Predicted effects of edits to an antibody Fv directed at a DUF222 protein

The target is a DUF222 domain-containing protein from Streptomycetaceae.

Target sequence: MNLTEALDKAVAALKAPLEPTDREQGWTDDLRREIQEEISVHRSALRRHGPWLASYVRPRLGEWMAREGVQPGRLHAVVMDAQTRLADARA

Starting Fv, numbered sequentially along each chain: VH: EVQLVQSGAEVKKPGSSVKVSCKASGGIFILHEISWVRQAPGQGLEWMGGIRPILDRINYAQKFQGRVTITADESTSTAYMELSSLRSEDTAVYYCARPGTFFTGEGTSWGQGTLVTVSS VL: NFMLTQPHSVSESPGKTVTISCTRSSGDIGDYNVYWYQQRPGSAPTTVIYRYKHRASGVPDRFSGSIDSSSNSASLTISGLKTEDEADYYCQSADYDIGVAVFGGGTKLTVL

Here is the predicted structure of the unmutated complex.
Amino acid sequence: MNLTEALDKAVAALKAPLEPTDREQGWTDDLRREIQEEISVHRSALRRHGPWLASYVRPRLGEWMAREGVQPGRLHAVVMDAQTRLADARA
Amino acid sequence: EVQLVQSGAEVKKPGSSVKVSCKASGGIFILHEISWVRQAPGQGLEWMGGIRPILDRINYAQKFQGRVTITADESTSTAYMELSSLRSEDTAVYYCARPGTFFTGEGTSWGQGTLVTVSS
Amino acid sequence: NFMLTQPHSVSESPGKTVTISCTRSSGDIGDYNVYWYQQRPGSAPTTVIYRYKHRASGVPDRFSGSIDSSSNSASLTISGLKTEDEADYYCQSADYDIGVAVFGGGTKLTVL
């Protein structure tokens, strides 16, 4: 899966209504929207301004989810994949 | 630490317009959301709208739709709020504010406020 | 749109604990961020709590935030009240689907 596909998948997953299992894993509507917005900022930065801005979000998505108490699962995995692809694109 | 410095106080006549500026320093301007909040004398805080330039996103409170215009100029790191068709009840202190991000771990940064007085 | 309702005023003695409520009229309170701001007379607001439970930098740990799904409300709790805590307190929340933010009406805290 290329970077664009991974980012689009993450945004789509985070925009969809939360499933009961997502809520059990610590997701809230606000958290998913905040993370989705930061991924969208990153995507816009890549398309319009270049890779230096795109690295701004990447180092902290895993830390953000951990601070909020999010457990591993569907949305966590999708966000972590997006973060990994963003890191690879900078290299 | 984002710092927000607003333009000075203004006295306006009813029916005119006012444009308040909010210069940001610190951080990367285009990434930030800038919100506008007003407070009439003795009253509470009232959200007017906000802009996030990187996303080309502008939102307005329904109450101000059609009278408020929010813009941003990346080259000067300045956001603007223009309120038209002023009335005496628009007399207020107008604040710009930047919500904190996860990366800062901080709350909202507030400008010092701009008093706009509408009187005949 | 939705509304946030706060008591108009609360008072309590130094050293005691006060709780200021913020009730959301529609939508589940637990699905939206809640911010708490303190405003002293003549000053711009400052943030006390962001994302319903996190203290802003420099805010004493006697300030805490919580939510209660059964009453659909958020609360700001201030323990060990000091006279410098006398201020107006505002809650704020949002609805990102329509892109709006809303403040509560504000609560004047008096420390007697």
């Amino acid at each position: 899966m290329n970077l664009t596909e991974a980012l689009d998948k993450a945004v789509a997953a985070l925009k969809a209504p939360l499933e009961p299992t997502d809520r059990e894993q610590g997701w809230t509507d606000d958290l998913r929207r905040e993370i989705q917005e930061e991924i969208s900022v990153h995507r816009s930065a890549l398309r319009r301004h270049g890779p230096w801005l795109a690295s701004y979000v990447r180092p902290r998505l895993g830390e953000w989810m951990a601070r909020e108490g999010v457990q591993p699962g569907r949305l966590h995995a999708v966000v972590m994949d997006a973060q990994t692809r963003l890191a690879d694109a900078r290299a | 630490e984002v710092q927000l410095v607003q333009s000075g106080a203004e006295v306006k006549k009813p029916g005119s317009s006012v444009k308040v500026s909010c210069k940001a320093s610190g951080g990367i301007f285009i990434l930030h959301e800038i919100s506008w909040v007003r407070q009439a004398p003795g009253q509470g805080l009232e959200w007017m709208g906000g802009i996030r330039p990187i996303l080309d996103r502008i939102n307005y409170a329904q109450k101000f739709q059609g009278r408020v215009t929010i813009t941003a100029d990346e080259s000067t790191s300045t956001a603007y709020m223009e309120l038209s068709s002023l009335r005496s009840e628009d007399t207020a202190v107008y604040y710009c504010a930047r919500p904190g991000t996860f990366f800062t771990g901080e709350g909202t940064s507030w400008g010092q406020g701009t008093l706009v007085t509408v009187s005949s | 749109n939705f509304m946030l309702t706060q008591p108009h005023s609360v008072s309590e003695s130094p050293g005691k604990t006060v709780t200021i409520s913020c009730t959301r009229s529609s939508g589940d309170i637990g699905d939206y961020n809640v911010y708490w701001y303190q405003q002293r007379p003549g000053s711009a607001p400052t943030t006390v709590i962001y994302r319903y439970k996190h203290r802003a930098s420099g805010v004493p740990d006697r300030f805490s935030g919580s939510i209660d799904s059964s009453s659909n409300s958020a609360s700001l709790t201030i323990s060990g009240l000091k006279t410098e805590d006398e201020a107006d307190y505002y809650c704020q929340s949002a609805d990102y689907d329509i892109g709006v933010a809303v403040f509560g009406g504000g609560t004047k805290l008096t420390v007697l």

All structures and effects described here are computed, and none rests on a binding measurement.

The first mutant, light Y52R, is predicted to be beneficial and becomes the incumbent, the design on which further edits are made and judged. The CDR-L2 tyrosine has no stable target contact, and the arginine only grazes target T28. Nearby, light Y32 gains contact with target D30, light N33 loses some, and light Y96 meets target E34. Added positive charge may suit this acidic region, but direct contacts do not explain the gain.

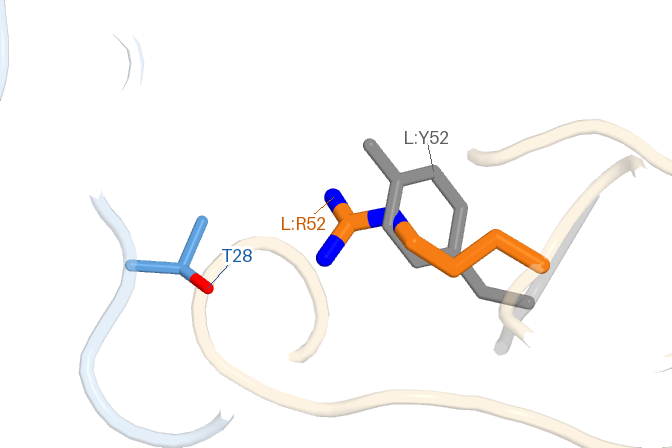
Light Y52R beside target T28, with the old side chain gray, the new one orange and the target blue. Only one of the repeated predictions is pictured each time, with dashes for its possible hydrogen bonds; the discussion ignores those that don't recur across predictions.

Heavy R52N, heavy R57N and light Y35N together are predicted to be strongly deleterious. In the incumbent, both CDR-H2 arginines form salt bridges with target E37, heavy R52 also pairs with target E38, and light Y35 brushes target E34. The mutant cannot be placed reliably on the target. Lost charge pairing is a plausible cause, although no edit is isolated.

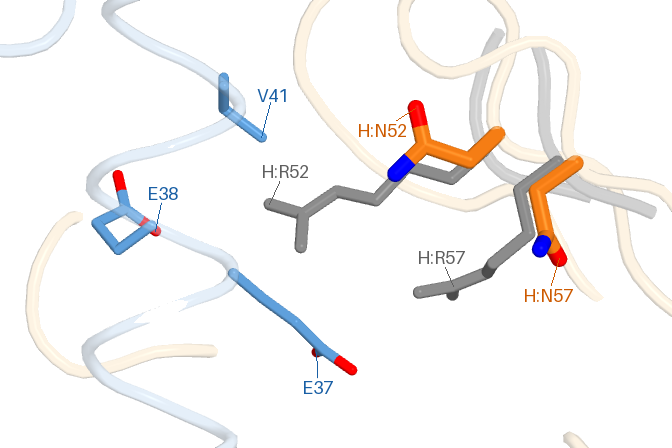
Heavy R52N and R57N with target E37, E38 and V41.

Heavy L31G is predicted to be neutral, and the incumbent stays. The CDR-H1 leucine rests against target V57, whereas glycine only skims target V41 and Y56. Contacts shift elsewhere: light R51 loses its salt bridge to target E34, while light H54 meets target R67. The leucine appears dispensable.

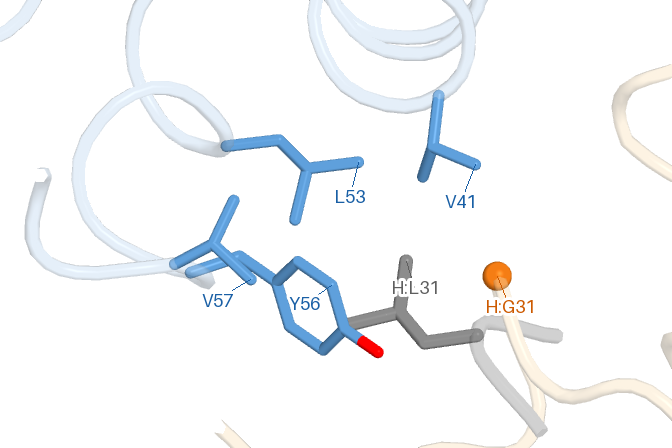
Heavy L31G with target V41, L53, Y56 and V57.

The prediction for heavy I28L is also neutral, and it is not retained. Isoleucine at this CDR-H1 position lies against target L53 and Y56. Leucine keeps only the Y56 contact, which seems sufficient on this hydrophobic patch.

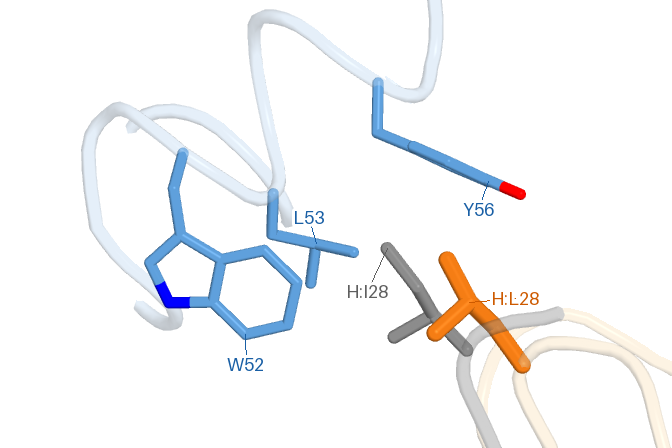
Heavy I28L with target W52, L53 and Y56.

Heavy F103A, in CDR-H3, is predicted to be neutral and leaves the incumbent in place. The phenylalanine sits against target E38 and R60, while alanine makes only marginal contact with target E38 and R58. Tolerance of so large a truncation suggests that the ring contributes little net affinity in the model.

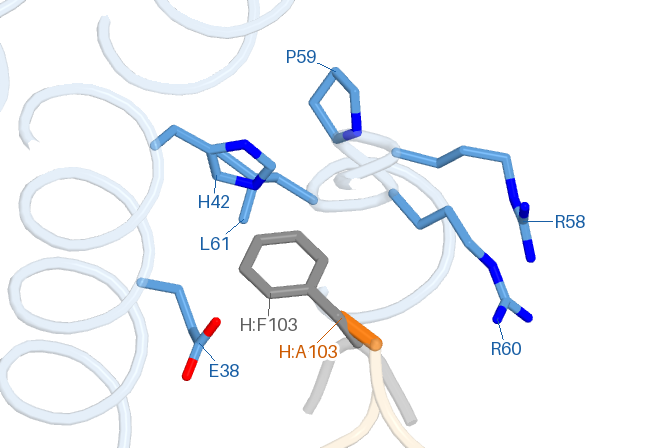
Heavy F103A with target E38, H42 and R58 through L61.

Combining heavy R52V, light Y50A and light R51Q is predicted to be strongly deleterious. The edits remove the heavy R52 salt bridges to target E37 and E38, and the hydrogen bond from framework residue light Y50 to target R67. They also remove light R51, which pairs with target E34 and E68 and leans on target W64. No dependable bound arrangement emerges. The result again suggests that the target's glutamates need positive partners, without apportioning the loss.

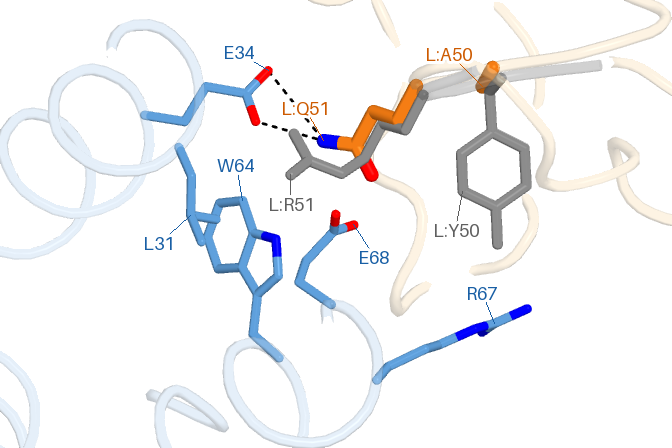
Light R51Q and Y50A with target L31, E34, W64, R67 and E68.

For heavy I54L, in CDR-H2, the predicted effect is neutral, so isoleucine stays. Both side chains contact target S44 and A45, and the backbone hydrogen bond to S44 persists. Leucine gives up contact with target V41 at no evident cost.

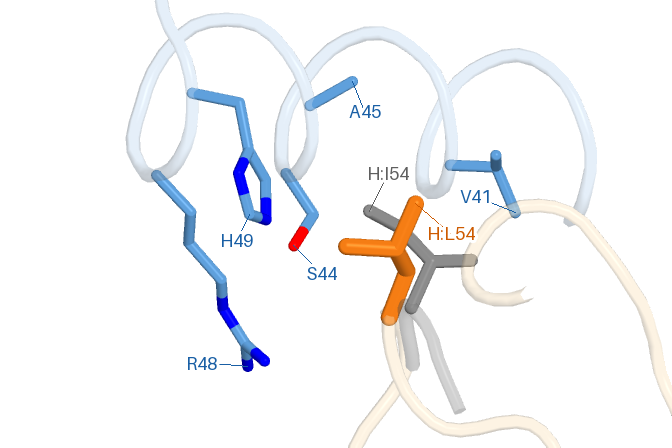
Heavy I54L with target V41, S44, A45, R48 and H49.

Light Y96K is predicted to be beneficial and joins light Y52R in the incumbent. The CDR-L3 tyrosine lies across target D30, R33 and E34 and hydrogen-bonds to E34. Lysine retains only the D30 and R33 contacts, while light D31 gains a hydrogen bond to the backbone of target D29. A positive side chain may complement the neighboring carboxylates, although it forms no salt bridge in the model.

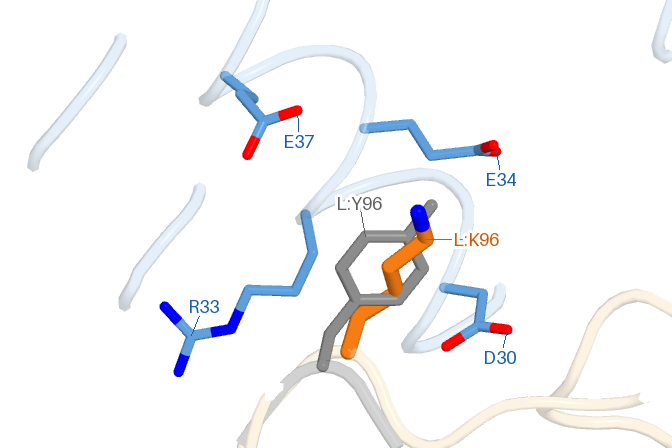
Light Y96K with target D30, R33, E34 and E37.

The mutant carrying heavy I54V, light H54Y and light K96D is predicted to be strongly deleterious. Heavy V54 still touches target V41 but loses S44 and A45, including the backbone hydrogen bond. Light Y54 engages target R67 and hydrogen-bonds to target E68, residues the histidine scarcely reaches. Light D96 places a negative charge beside target D30, and light D31 and D97 lose bonds to target D29 and R32, respectively. Repulsion is a likely contributor, though the smaller valine may also matter.

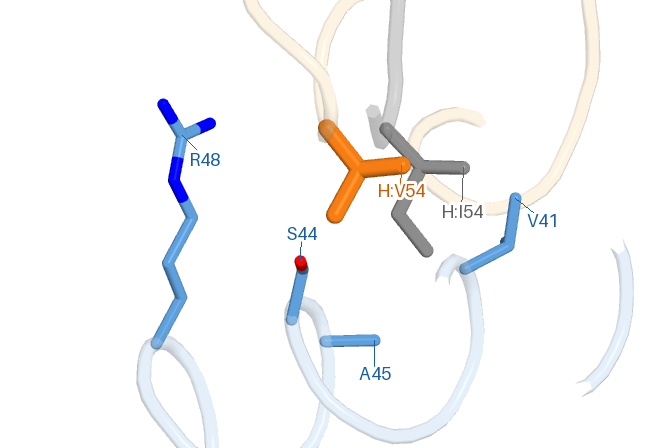
Heavy I54V with target V41, S44, A45 and R48.

Heavy D56Q, heavy F103D and light H54E are jointly predicted to be neutral and are not carried forward. Heavy Q56 forfeits the salt bridge to target R48. Heavy D103 trades the ring's contacts with target E63 and W64 for a salt bridge to target R60, and light E54 pairs with target R67. Light K96 also loses contact with target D30 and R33. Gains and losses may cancel, or each may be small.

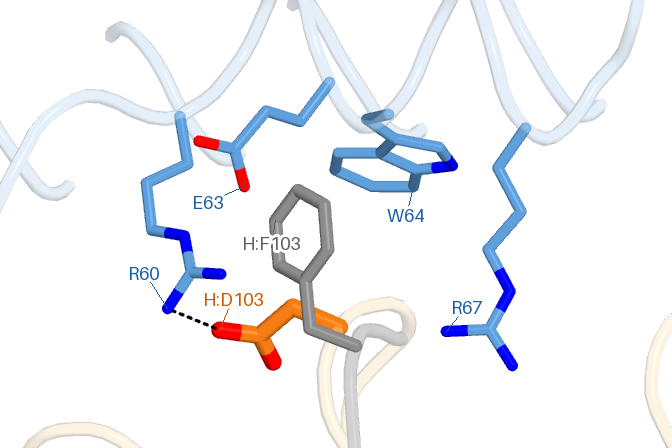
Heavy F103D with target R60, E63, W64 and R67.

Light H54Y, A94N and K96Y together are predicted to be beneficial, and all three enter the incumbent. Where histidine makes only glancing contact, light Y54 in CDR-L2 settles against target R67 and E68, hydrogen-bonding to the R67 backbone and to E68. Light N94, like the alanine, merely brushes target D30. The restored light Y96 spans target D30, R33 and E34, with a backbone hydrogen bond to R33 and a hydrogen bond to E34. Light D97 loses its salt bridge to target R32. The broader tyrosine contacts offer an explanation, but the credit belongs to the combination, particularly since lysine outranks tyrosine at light 96 when exchanged alone.

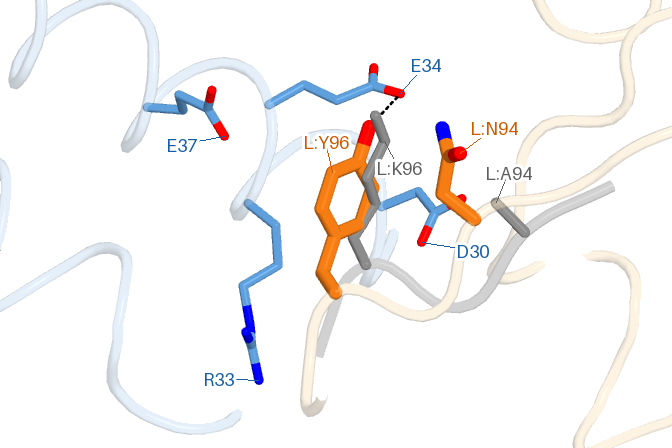
Light K96Y and A94N with target D30, R33, E34 and E37.

Light N33Y is predicted to be neutral and is set aside. This CDR-L1 position keeps its backbone hydrogen bond to target D30, while its side-chain hydrogen bond moves from target E34 to E68. The ring also nestles among target D30, L31, E34 and E68, so a larger contact surface does not by itself improve the design.

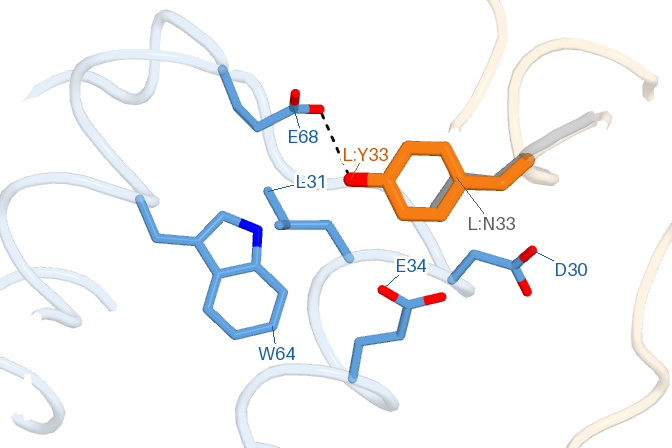
Light N33Y with target D30, L31, E34, W64 and E68.

With light Y96F, the prediction is again neutral, and tyrosine remains. Phenylalanine covers the same target residues, D30, R33 and E34, without the hydrogen bonds to R33 and E34. Those bonds appear to add little, perhaps because water satisfies the same groups in the unbound proteins.

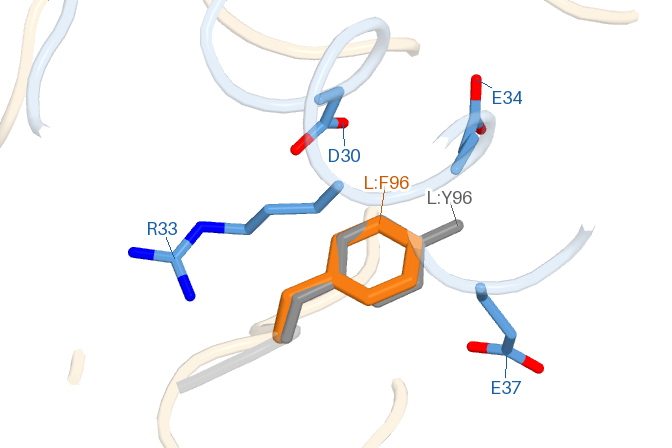
Light Y96F with target D30, R33, E34 and E37.

Heavy R57T, heavy F103A and light Y96D in combination are predicted to be strongly deleterious. Heavy T57 loses the salt bridge to target E37, and heavy A103 contacts target E38 in place of R60, E63 and W64. Light D96 retains only a faint contact with target R33, whose salt bridge to light D97 disappears. Because heavy F103A alone is neutral in an earlier incumbent, the lost arginine and the added aspartate are the likelier causes.

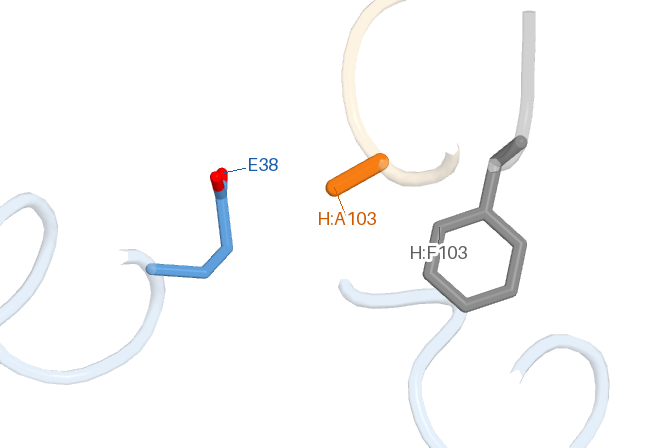
Heavy F103A with target E38, the old binder overlaid on the new pose.

Light D31L is predicted to be deleterious. The CDR-L1 aspartate forms a salt bridge with target R23 and a hydrogen bond to the backbone of target D29. Leucine preserves the backbone-to-backbone bonds with target D29 and D30 and lies against target R23, T28 and D29, but cannot replace the carboxylate's interactions. Light Y96 also loses its hydrogen bond to target E34. This site appears to prefer charge pairing to hydrophobic contact.

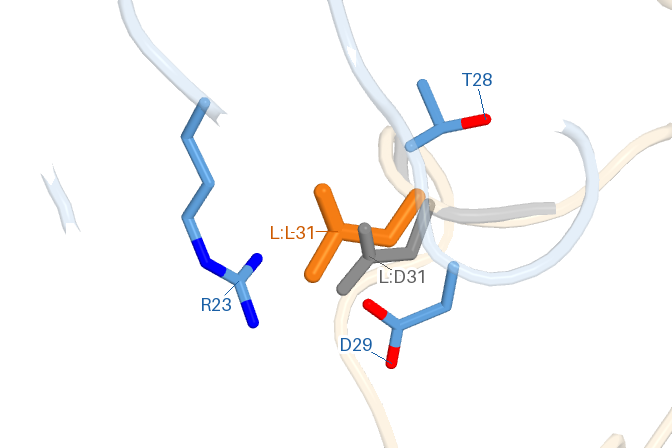
Light D31L with target R23, T28 and D29.

Heavy F103L is predicted to be neutral, leaving the incumbent unchanged. Leucine contacts target E38, V41 and V57 instead of R60, E63 and W64, and heavy E106 gains a salt bridge to target R67. CDR-H3 seems able to accommodate different side chains here by changing partners.

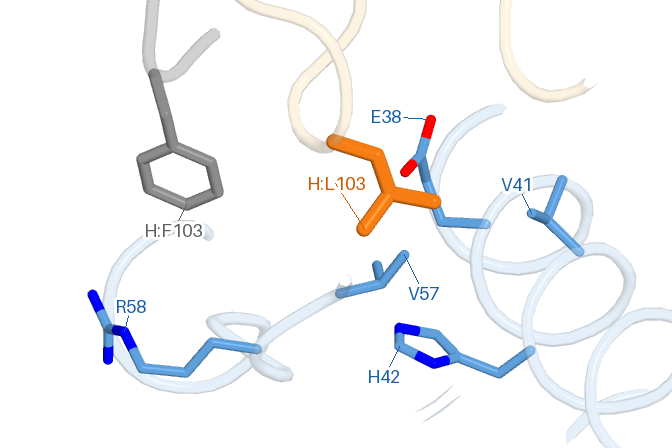
Heavy F103L with target E38, V41, H42, V57 and R58, the old binder overlaid on the new pose.

The best design overall carries light Y52R, H54Y and A94N, with light 96 back at its starting tyrosine and the heavy chain unchanged. It is predicted to be far better than the starting Fv, and its interface is modelled with confidence.

Final sequence: VH: EVQLVQSGAEVKKPGSSVKVSCKASGGIFILHEISWVRQAPGQGLEWMGGIRPILDRINYAQKFQGRVTITADESTSTAYMELSSLRSEDTAVYYCARPGTFFTGEGTSWGQGTLVTVSS VL: NFMLTQPHSVSESPGKTVTISCTRSSGDIGDYNVYWYQQRPGSAPTTVIYRRKYRASGVPDRFSGSIDSSSNSASLTISGLKTEDEADYYCQSNDYDIGVAVFGGGTKLTVL

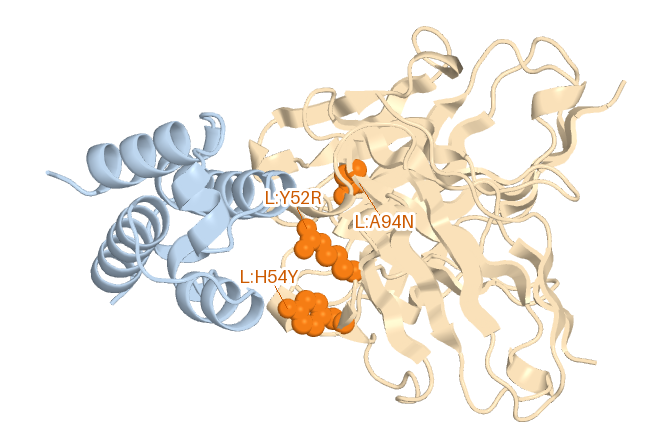
The final complex, with the target pale blue, the binder pale orange and side chains that differ from the start as orange spheres.

The predictions favor a binder that matches this target's charges locally. Arginines at heavy 52, heavy 57 and light 51 face target E37, E34 and E68, although the evidence for their importance comes from combined edits. Aspartate at light 31 pairs with target R23 and outperforms leucine, and arginine at light 52 helps despite little direct contact. Tyrosine at light 54, against target R67 and E68, is favored in company with light N94 and Y96. Light 96 accepts an aromatic ring or lysine beside target D30 and R33.

Hydrophobic positions appear more permissive: heavy 28 and 54 accept leucine, heavy 31 tolerates glycine, and heavy 103 tolerates alanine or leucine. Extra bulk at light 33 brings no predicted gain. The predictions argue against removing the arginines that face the target's glutamates, making light 31 hydrophobic, or placing aspartate at light 96 near target D30, a feature of two strongly deleterious combinations.